# A minibinder for a DUF3841 domain-containing protein

The target was a DUF3841 domain-containing protein from Bacillota.

Target sequence: MAKYQMKYSFEWGSGVCLWSTNEAAEIKFRDVVDERQLPISHKLKDLLWYLVAYYDTMLDMDNAPAISPWWTGEDELMFNKKQKFAYAQLCQELGKEYEIIYAAENCI

Starting binder sequence: MLPGETEAERRRRIRIELLRRFIRNATRILAFHGSPQGIAFFKNMGQTPEPAEEANRRRRDERKKSEAELAELLAQ

Predicted starting complex, target first:
């Protein structure tokens, strides 16, 4: 059993994509996980920061909570490819001490 | 939510906040897309230069619209 457990998901306005889901993770990283605290590469940190920003710009500011009409199916496809890649990298770089629960399937 | 604030004032304040967040996020996205890491990442994901340029153009256009609206609201 992994020492730290976290949820991987995206929320508009949150500024993060990782949340602690067990007591050990909450003590070490707090409820909302600052990825700068994680033992992961700078490249992965930059990618996560980009994805959080990219997700947050999907919001149709005129018709919240709807997705902006200029967001196409290609944008959704590319975002999902990228966030799935980042999830795989998180699991790889963090190793067996971490369990990252994938919850990003429905990002809307 | 704020004392003495009218509904119109509340809507303006919230709109300004949303516009600032959107502009900041669009700027972060464009910076990544133009970075060596971002360019390499797009190649690895099979994205051609033309689709990446279109996505960047749309992001710049949307940011420009948001900046114009923000400026108008701040001038009130």
């Amino acid at each position: 059993m992994a020492k730290y457990q976290m949820k991987y998901s995206f929320e508009w306005g949150s500024g993060v994509c990782l949340w602690s889901t067990n007591e050990a993770a909450e003590i070490k990283f707090r409820d909302v996980v600052d990825e700068r605290q994680l033992p992961i590469s700078h490249k992965l940190k930059d990618l996560l920061w980009y994805l959080v920003a990219y997700y947050d710009t999907m919001l149709d500011m005129d018709n919240a909570p709807a997705i902006s009409p200029w967001w196409t199916g290609e944008d959704e496809l590319m975002f999902n490819k990228k966030q799935k890649f980042a999830y795989a990298q998180l699991c790889q770089e963090l190793g067996k001490e971490y369990e990252i629960i994938y919850a990003a399937e429905n990002c809307i | 939510m704020l004392p003495g604030e009218t509904e119109a004032e509340r809507r303006r304040r919230i709109r300004i906040e949303l516009l600032r967040r959107f502009i900041r996020n669009a700027t972060r996205i464009l910076a990544f897309h133009g970075s060596p890491q971002g360019i390499a990442f797009f190649k690895n994901m099979g994205q051609t230069p033309e689709p990446a340029e279109e996505a960047n153009r749309r992001r710049r256009d949307e940011r420009k619209k948001s900046e114009a609206e923000l400026a108008e609201l701040l001038a009130q």

All structures and binding outcomes described here were predicted by computation, and none was measured.

## Helix 2 and the adjoining loop

The first round introduced p.Gln47Gly into the loop after the binder's helix 2, and predicted affinity fell steeply. Gln47 had rested against target Met78, whereas the mutant could not be placed reliably on the target. Glycine removes the side chain and loosens the backbone, and either effect may have contributed. The starting design remained the parent sequence, the best so far and the basis for the next mutation.

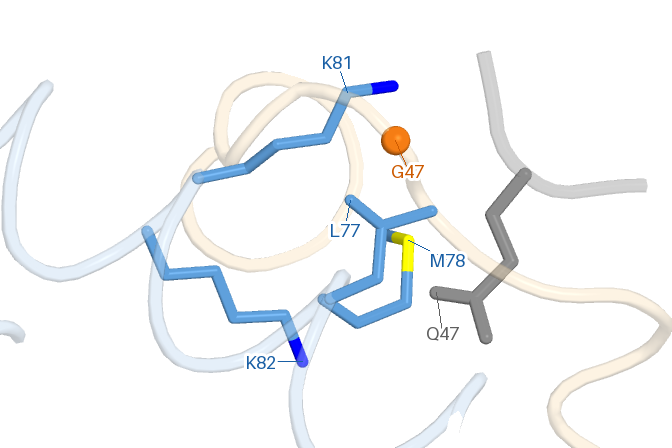
The p.Gln47Gly variant laid onto the parent's pose, with the old side chain gray, the new residue orange and target Leu77, Met78, Lys81 and Lys82 blue. Dashes in these pictures mark polar contacts in a single prediction; the discussion ignores those that don't recur across predictions.

With p.Phe41Leu, in helix 2, predicted affinity rose sharply. Phenylalanine had lain against target Leu47, Lys82 and Phe85, and leucine retained the contacts with Lys82 and Phe85. Since it gained no partner, the benefit may have come from fit: a smaller, more adaptable hydrophobic group can settle where a rigid ring is crowded. The mutation was carried forward.

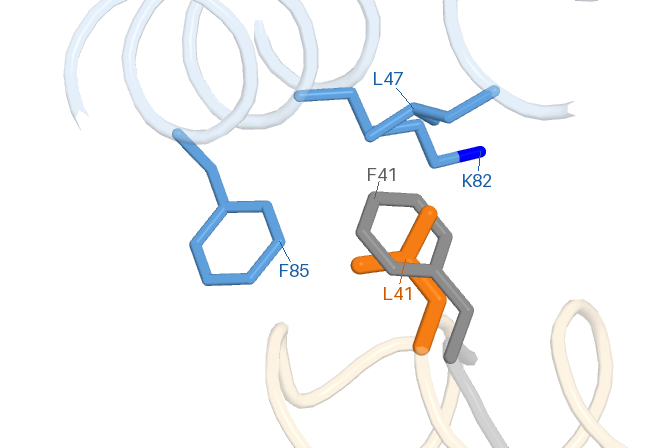
The p.Phe41Leu mutation beside target Leu47, Lys82 and Phe85.

One turn along the helix, p.Asn44Leu raised predicted affinity and joined the parent sequence. Asparagine had made no lasting contact, while leucine reached target Phe85. Elsewhere, binder Phe42 eased away from target Lys82, binder Met45 left target Met78, and binder Arg59 lost a hydrogen bond to target Thr57. A less polar surface near the aromatic ring may have outweighed those losses.

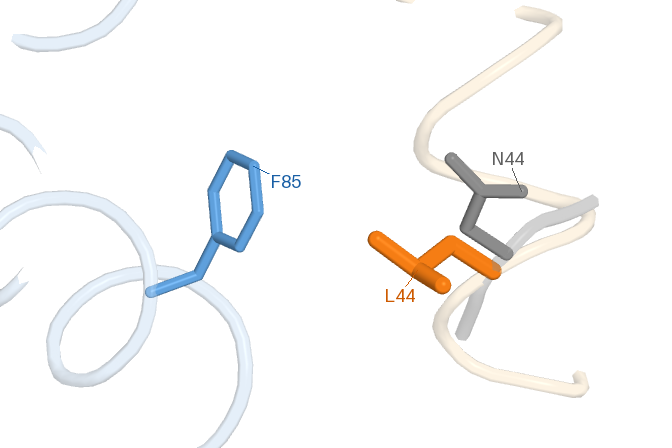
The p.Asn44Leu mutation beside target Phe85.

## Target Trp70 and Tyr50

The next round placed p.Arg59Val in helix 3, and predicted affinity rose. Arginine had only grazed target Tyr54 and Thr57, whereas valine sat against target Trp70. Binder Phe22 also gained contact with Thr57 and Trp70, although binder Arg58 stopped leaning on the tryptophan. A compact nonpolar group probably suited the indole better than a long, loosely engaged charged one. Valine was kept.

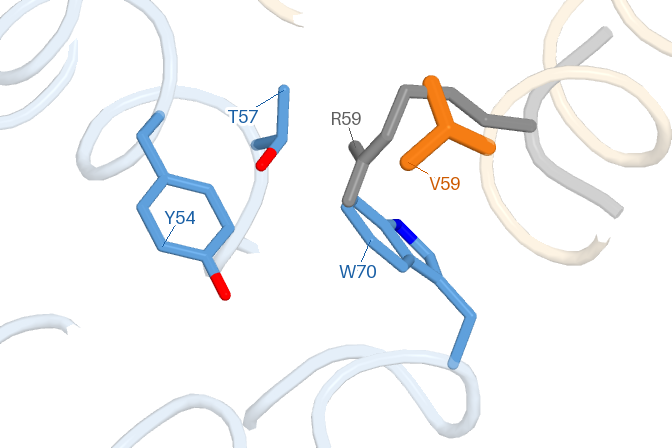
The p.Arg59Val mutation with target Tyr54, Thr57 and Trp70.

In helix 1, p.His33Arg brought a large fall in predicted affinity and was discarded. Histidine had both hydrogen-bonded to target Tyr50 and nestled against it, and arginine preserved only the hydrogen bond. The binder shifted, separating its Gln37 from target Lys43 and its Leu41 from target Lys82. This suggested that the compact ring helped seat the binder in a way that hydrogen bonding alone could not.

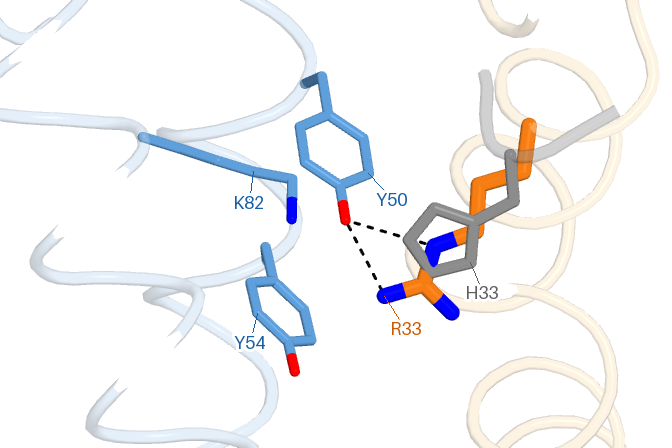
The p.His33Arg mutation with target Tyr50, Tyr54 and Lys82.

## Around target Lys82

After p.Phe42Tyr, in helix 2, predicted affinity was essentially unchanged, and the parent sequence stood. Phenylalanine had merely brushed target Lys82, and tyrosine found no stable partner, so its added hydroxyl apparently had little to offer.

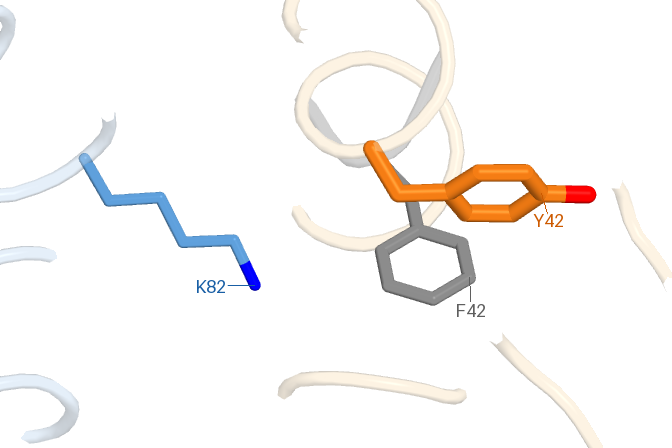
The p.Phe42Tyr mutation near target Lys82.

At the neighbouring position, p.Leu41Glu lowered predicted affinity and was not retained. Glutamate touched target Leu47 but gave up leucine's contacts with target Lys82 and Phe85, and no salt bridge to the lysine appeared. The likely cost was that of drawing a carboxylate out of water into largely nonpolar surroundings.

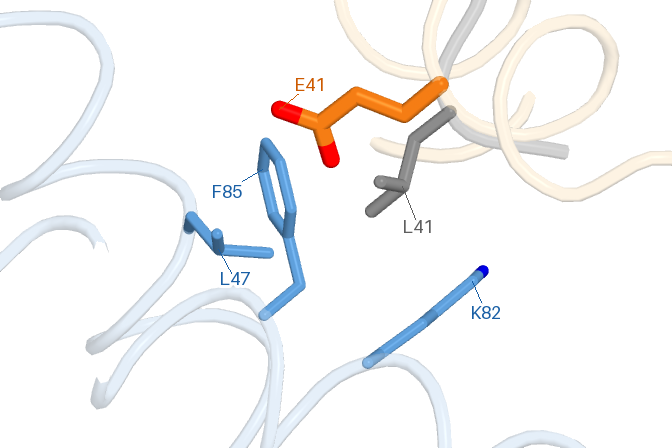
The p.Leu41Glu mutation among target Leu47, Lys82 and Phe85.

## The target's loop residues and nearby Asp75

Predicted affinity was next assessed for p.Arg58Tyr, in helix 3, and it fell. Arginine had formed a salt bridge with target Asp75 and a hydrogen bond to the backbone of target Trp70, while tyrosine simply lay against Trp70. Binder Phe22 and Glu62 also lost Trp70, and binder Leu19 lost target Met61. Aromatic contact seemed a poor substitute for charge pairing and hydrogen bonding here, and arginine stayed.

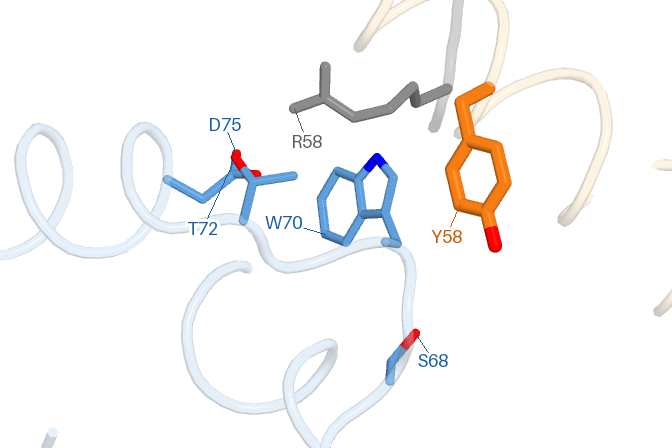
The p.Arg58Tyr mutation with target Ser68, Trp70, Thr72 and Asp75.

Farther along helix 3, p.Ser66Ala left predicted affinity about level and was not adopted. Serine had been in marginal contact with target Met61, and alanine made no persistent contact, implying that the hydroxyl contributed little.

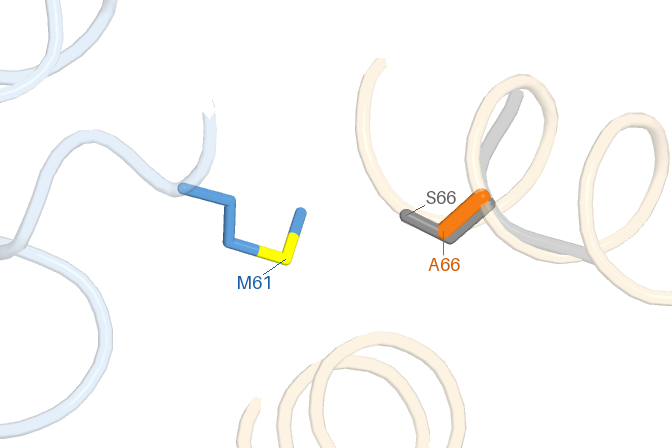
The p.Ser66Ala mutation near target Met61.

When p.Arg15Asn was made in helix 1, predicted affinity dropped. Arginine had paired with target Asp62 and hydrogen-bonded to the backbone of target Met61. Asparagine maintained neither interaction, presumably because it was too short and lacked the positive charge. The parent sequence kept Arg15.

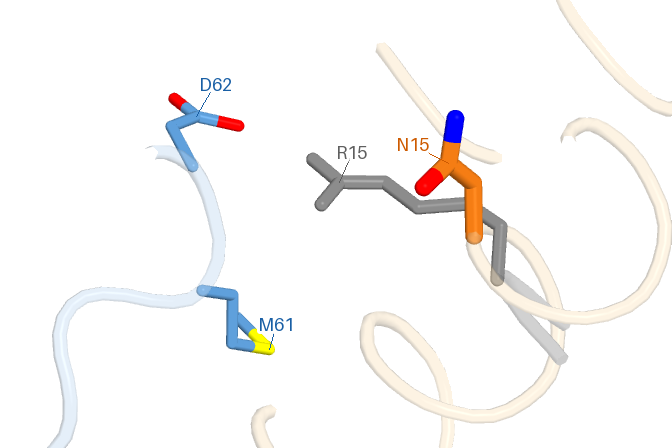
The p.Arg15Asn mutation with target Met61 and Asp62.

## Along helices 2 and 3

The helix 2 mutation p.Met45Leu made little difference to predicted affinity and was set aside. Methionine had contacted target Lys81, Lys82 and Phe85, with a backbone hydrogen bond to Lys81. Leucine stayed against the lysines and reached target Met78, but lost Phe85 and the hydrogen bond. The exchange appeared roughly even, as might be expected of similarly sized hydrophobic residues.

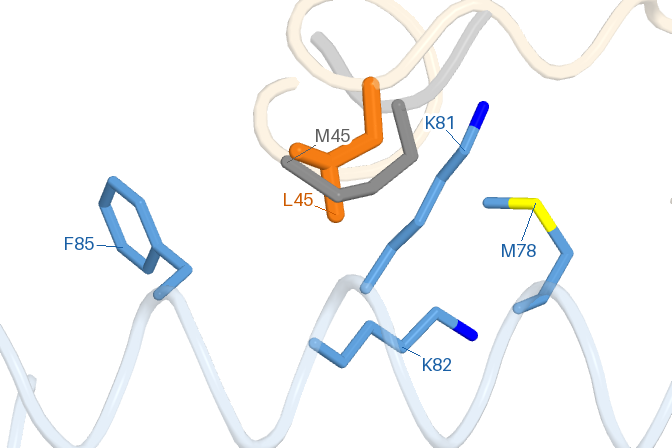
The p.Met45Leu mutation among target Met78, Lys81, Lys82 and Phe85.

With p.Asn56Asp, in helix 3, predicted affinity held steady, and the parent sequence was unchanged. Neither residue engaged the target consistently, which probably explained why the added negative charge was tolerated.

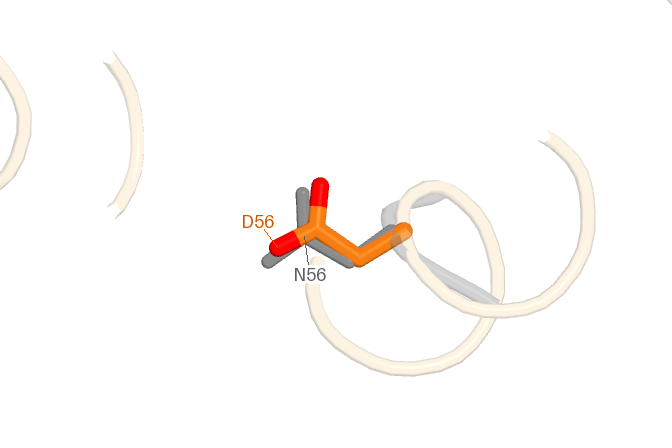
The p.Asn56Asp mutation, with no target residue close enough to be drawn.

Back in helix 2, p.Phe42Leu had no clear effect on predicted affinity and was not carried forward. The ring's faint contact with target Lys82 disappeared and leucine supplied no replacement, suggesting that aromatic character was dispensable here.

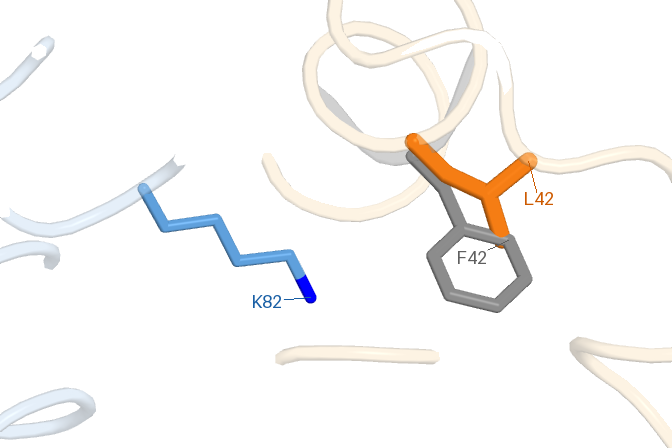
The p.Phe42Leu mutation near target Lys82.

At the same position, p.Phe42Ala produced a rise in predicted affinity and entered the parent sequence. Alanine itself only skimmed target Met78 and Lys82, but contacts formed elsewhere: binder Ile29 with target Thr57, binder Leu41 with target Leu47, and binder Pro51 with target Glu74. As phenylalanine, tyrosine and leucine had performed alike, a much smaller side chain may have been needed to let the surrounding surfaces settle together.

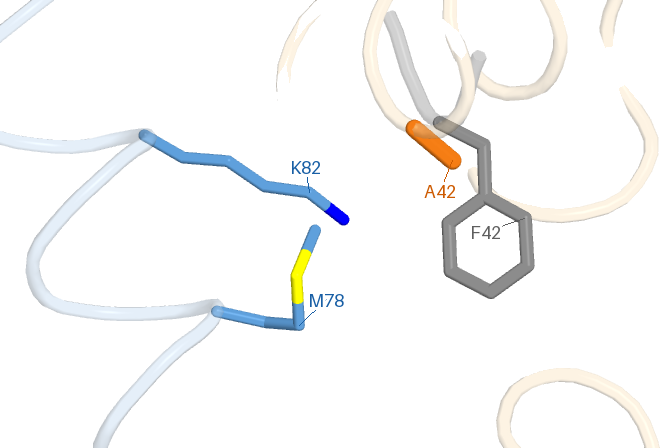
The p.Phe42Ala mutation near target Met78 and Lys82.

The following round tested p.Leu44Val, and predicted affinity scarcely moved, so leucine remained. Valine lost the contact with target Phe85, and binder Met45 parted from target Lys82. The contacts did not explain this tolerance. The earlier gain over asparagine may therefore have owed more to nonpolar character than to touching Phe85.

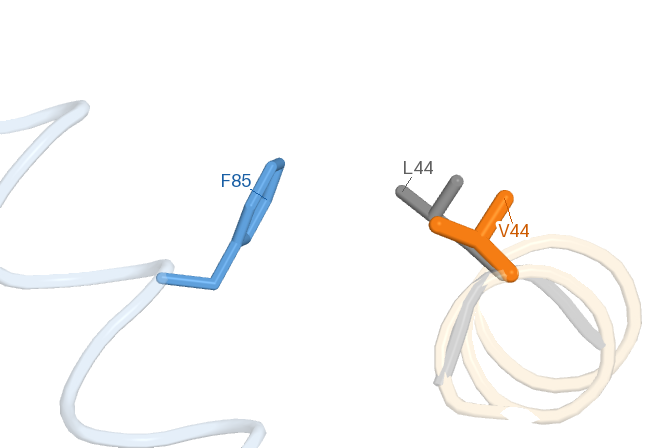
The p.Leu44Val mutation beside target Phe85.

With p.Leu41Arg, predicted affinity fell heavily, and the mutation was rejected. Leucine had fitted among target Leu47, Lys82 and Phe85, but the arginine variant yielded no dependable binding arrangement. Its length and a positive charge near Lys82 were plausible causes. Together with phenylalanine and glutamate, it pointed to a site that preferred an uncharged side chain of moderate size.

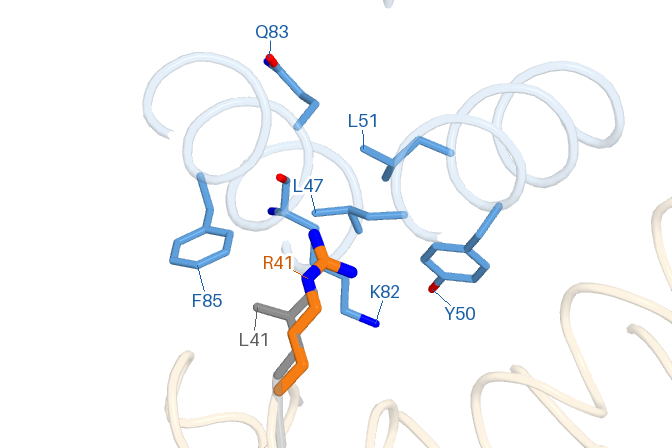
The p.Leu41Arg variant laid onto the parent's pose, with target Leu47, Tyr50, Leu51, Lys82, Gln83 and Phe85.

## Helix 1 beside target Thr57

In helix 1, p.Ala26His left predicted affinity much as before, and alanine was retained. Histidine made fuller contact with target Thr57, which alanine had hardly reached, and binder Asn25 also met that threonine. However, binder Arg21 no longer rested on target Asp56, nor binder Phe22 on target Trp70, so gains and losses may have cancelled.

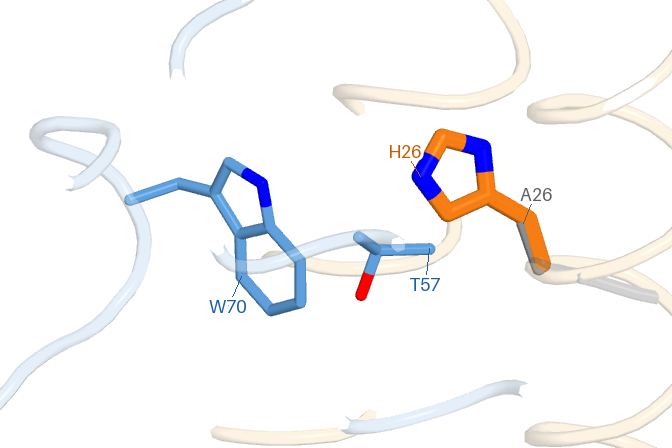
The p.Ala26His mutation with target Thr57 and Trp70.

## The interface as a whole

The best design combined p.Phe41Leu, p.Phe42Ala, p.Asn44Leu and p.Arg59Val. Its predicted affinity was far above that of the starting binder, and its interface was modelled with confidence.

Final binder sequence: MLPGETEAERRRRIRIELLRRFIRNATRILAFHGSPQGIALAKLMGQTPEPAEEANRRVRDERKKSEAELAELLAQ

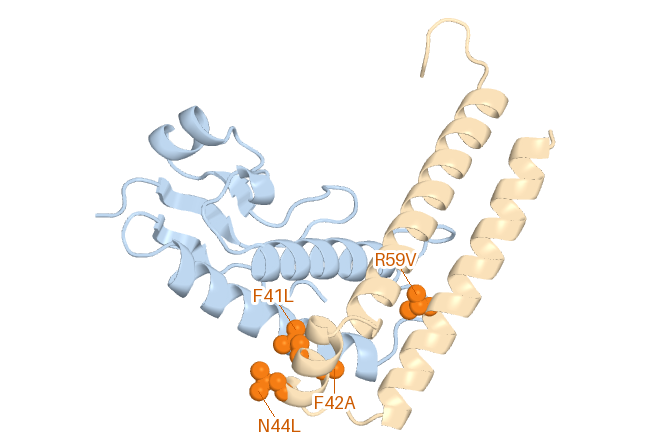
The whole final complex, with the target pale blue, the binder pale orange and the side chains that differ from the start shown as orange spheres.

The predictions favored nonpolar side chains of modest size on helix 2, facing target Leu47, Met78, Lys82 and Phe85. Leucine was the best residue tried at binder position 41, and alanine at 42. Position 44 accepted leucine or valine, and 45 accepted methionine or leucine. On helix 3, valine was preferred to arginine at 59, beside target Trp70.

They also favored keeping specific polar partners: binder Arg15 for target Asp62, binder Arg58 for target Asp75, binder His33 for target Tyr50, and binder Gln47 for target Glu74 and Met78. Binder Phe22, Ile29 and Phe32 supplied a hydrophobic face on helix 1, and its Arg21 and Arg28 paired with target Asp56 and Asp46, although none of these positions was varied. The mutations tried at binder positions 26, 56 and 66 made little difference.

The changes to avoid in the binder, according to the predictions, were a charge or a phenyl ring at 41, bulk at 42, glycine at 47, arginine at 33, and loss of the salt-bridging arginines at 15 and 58.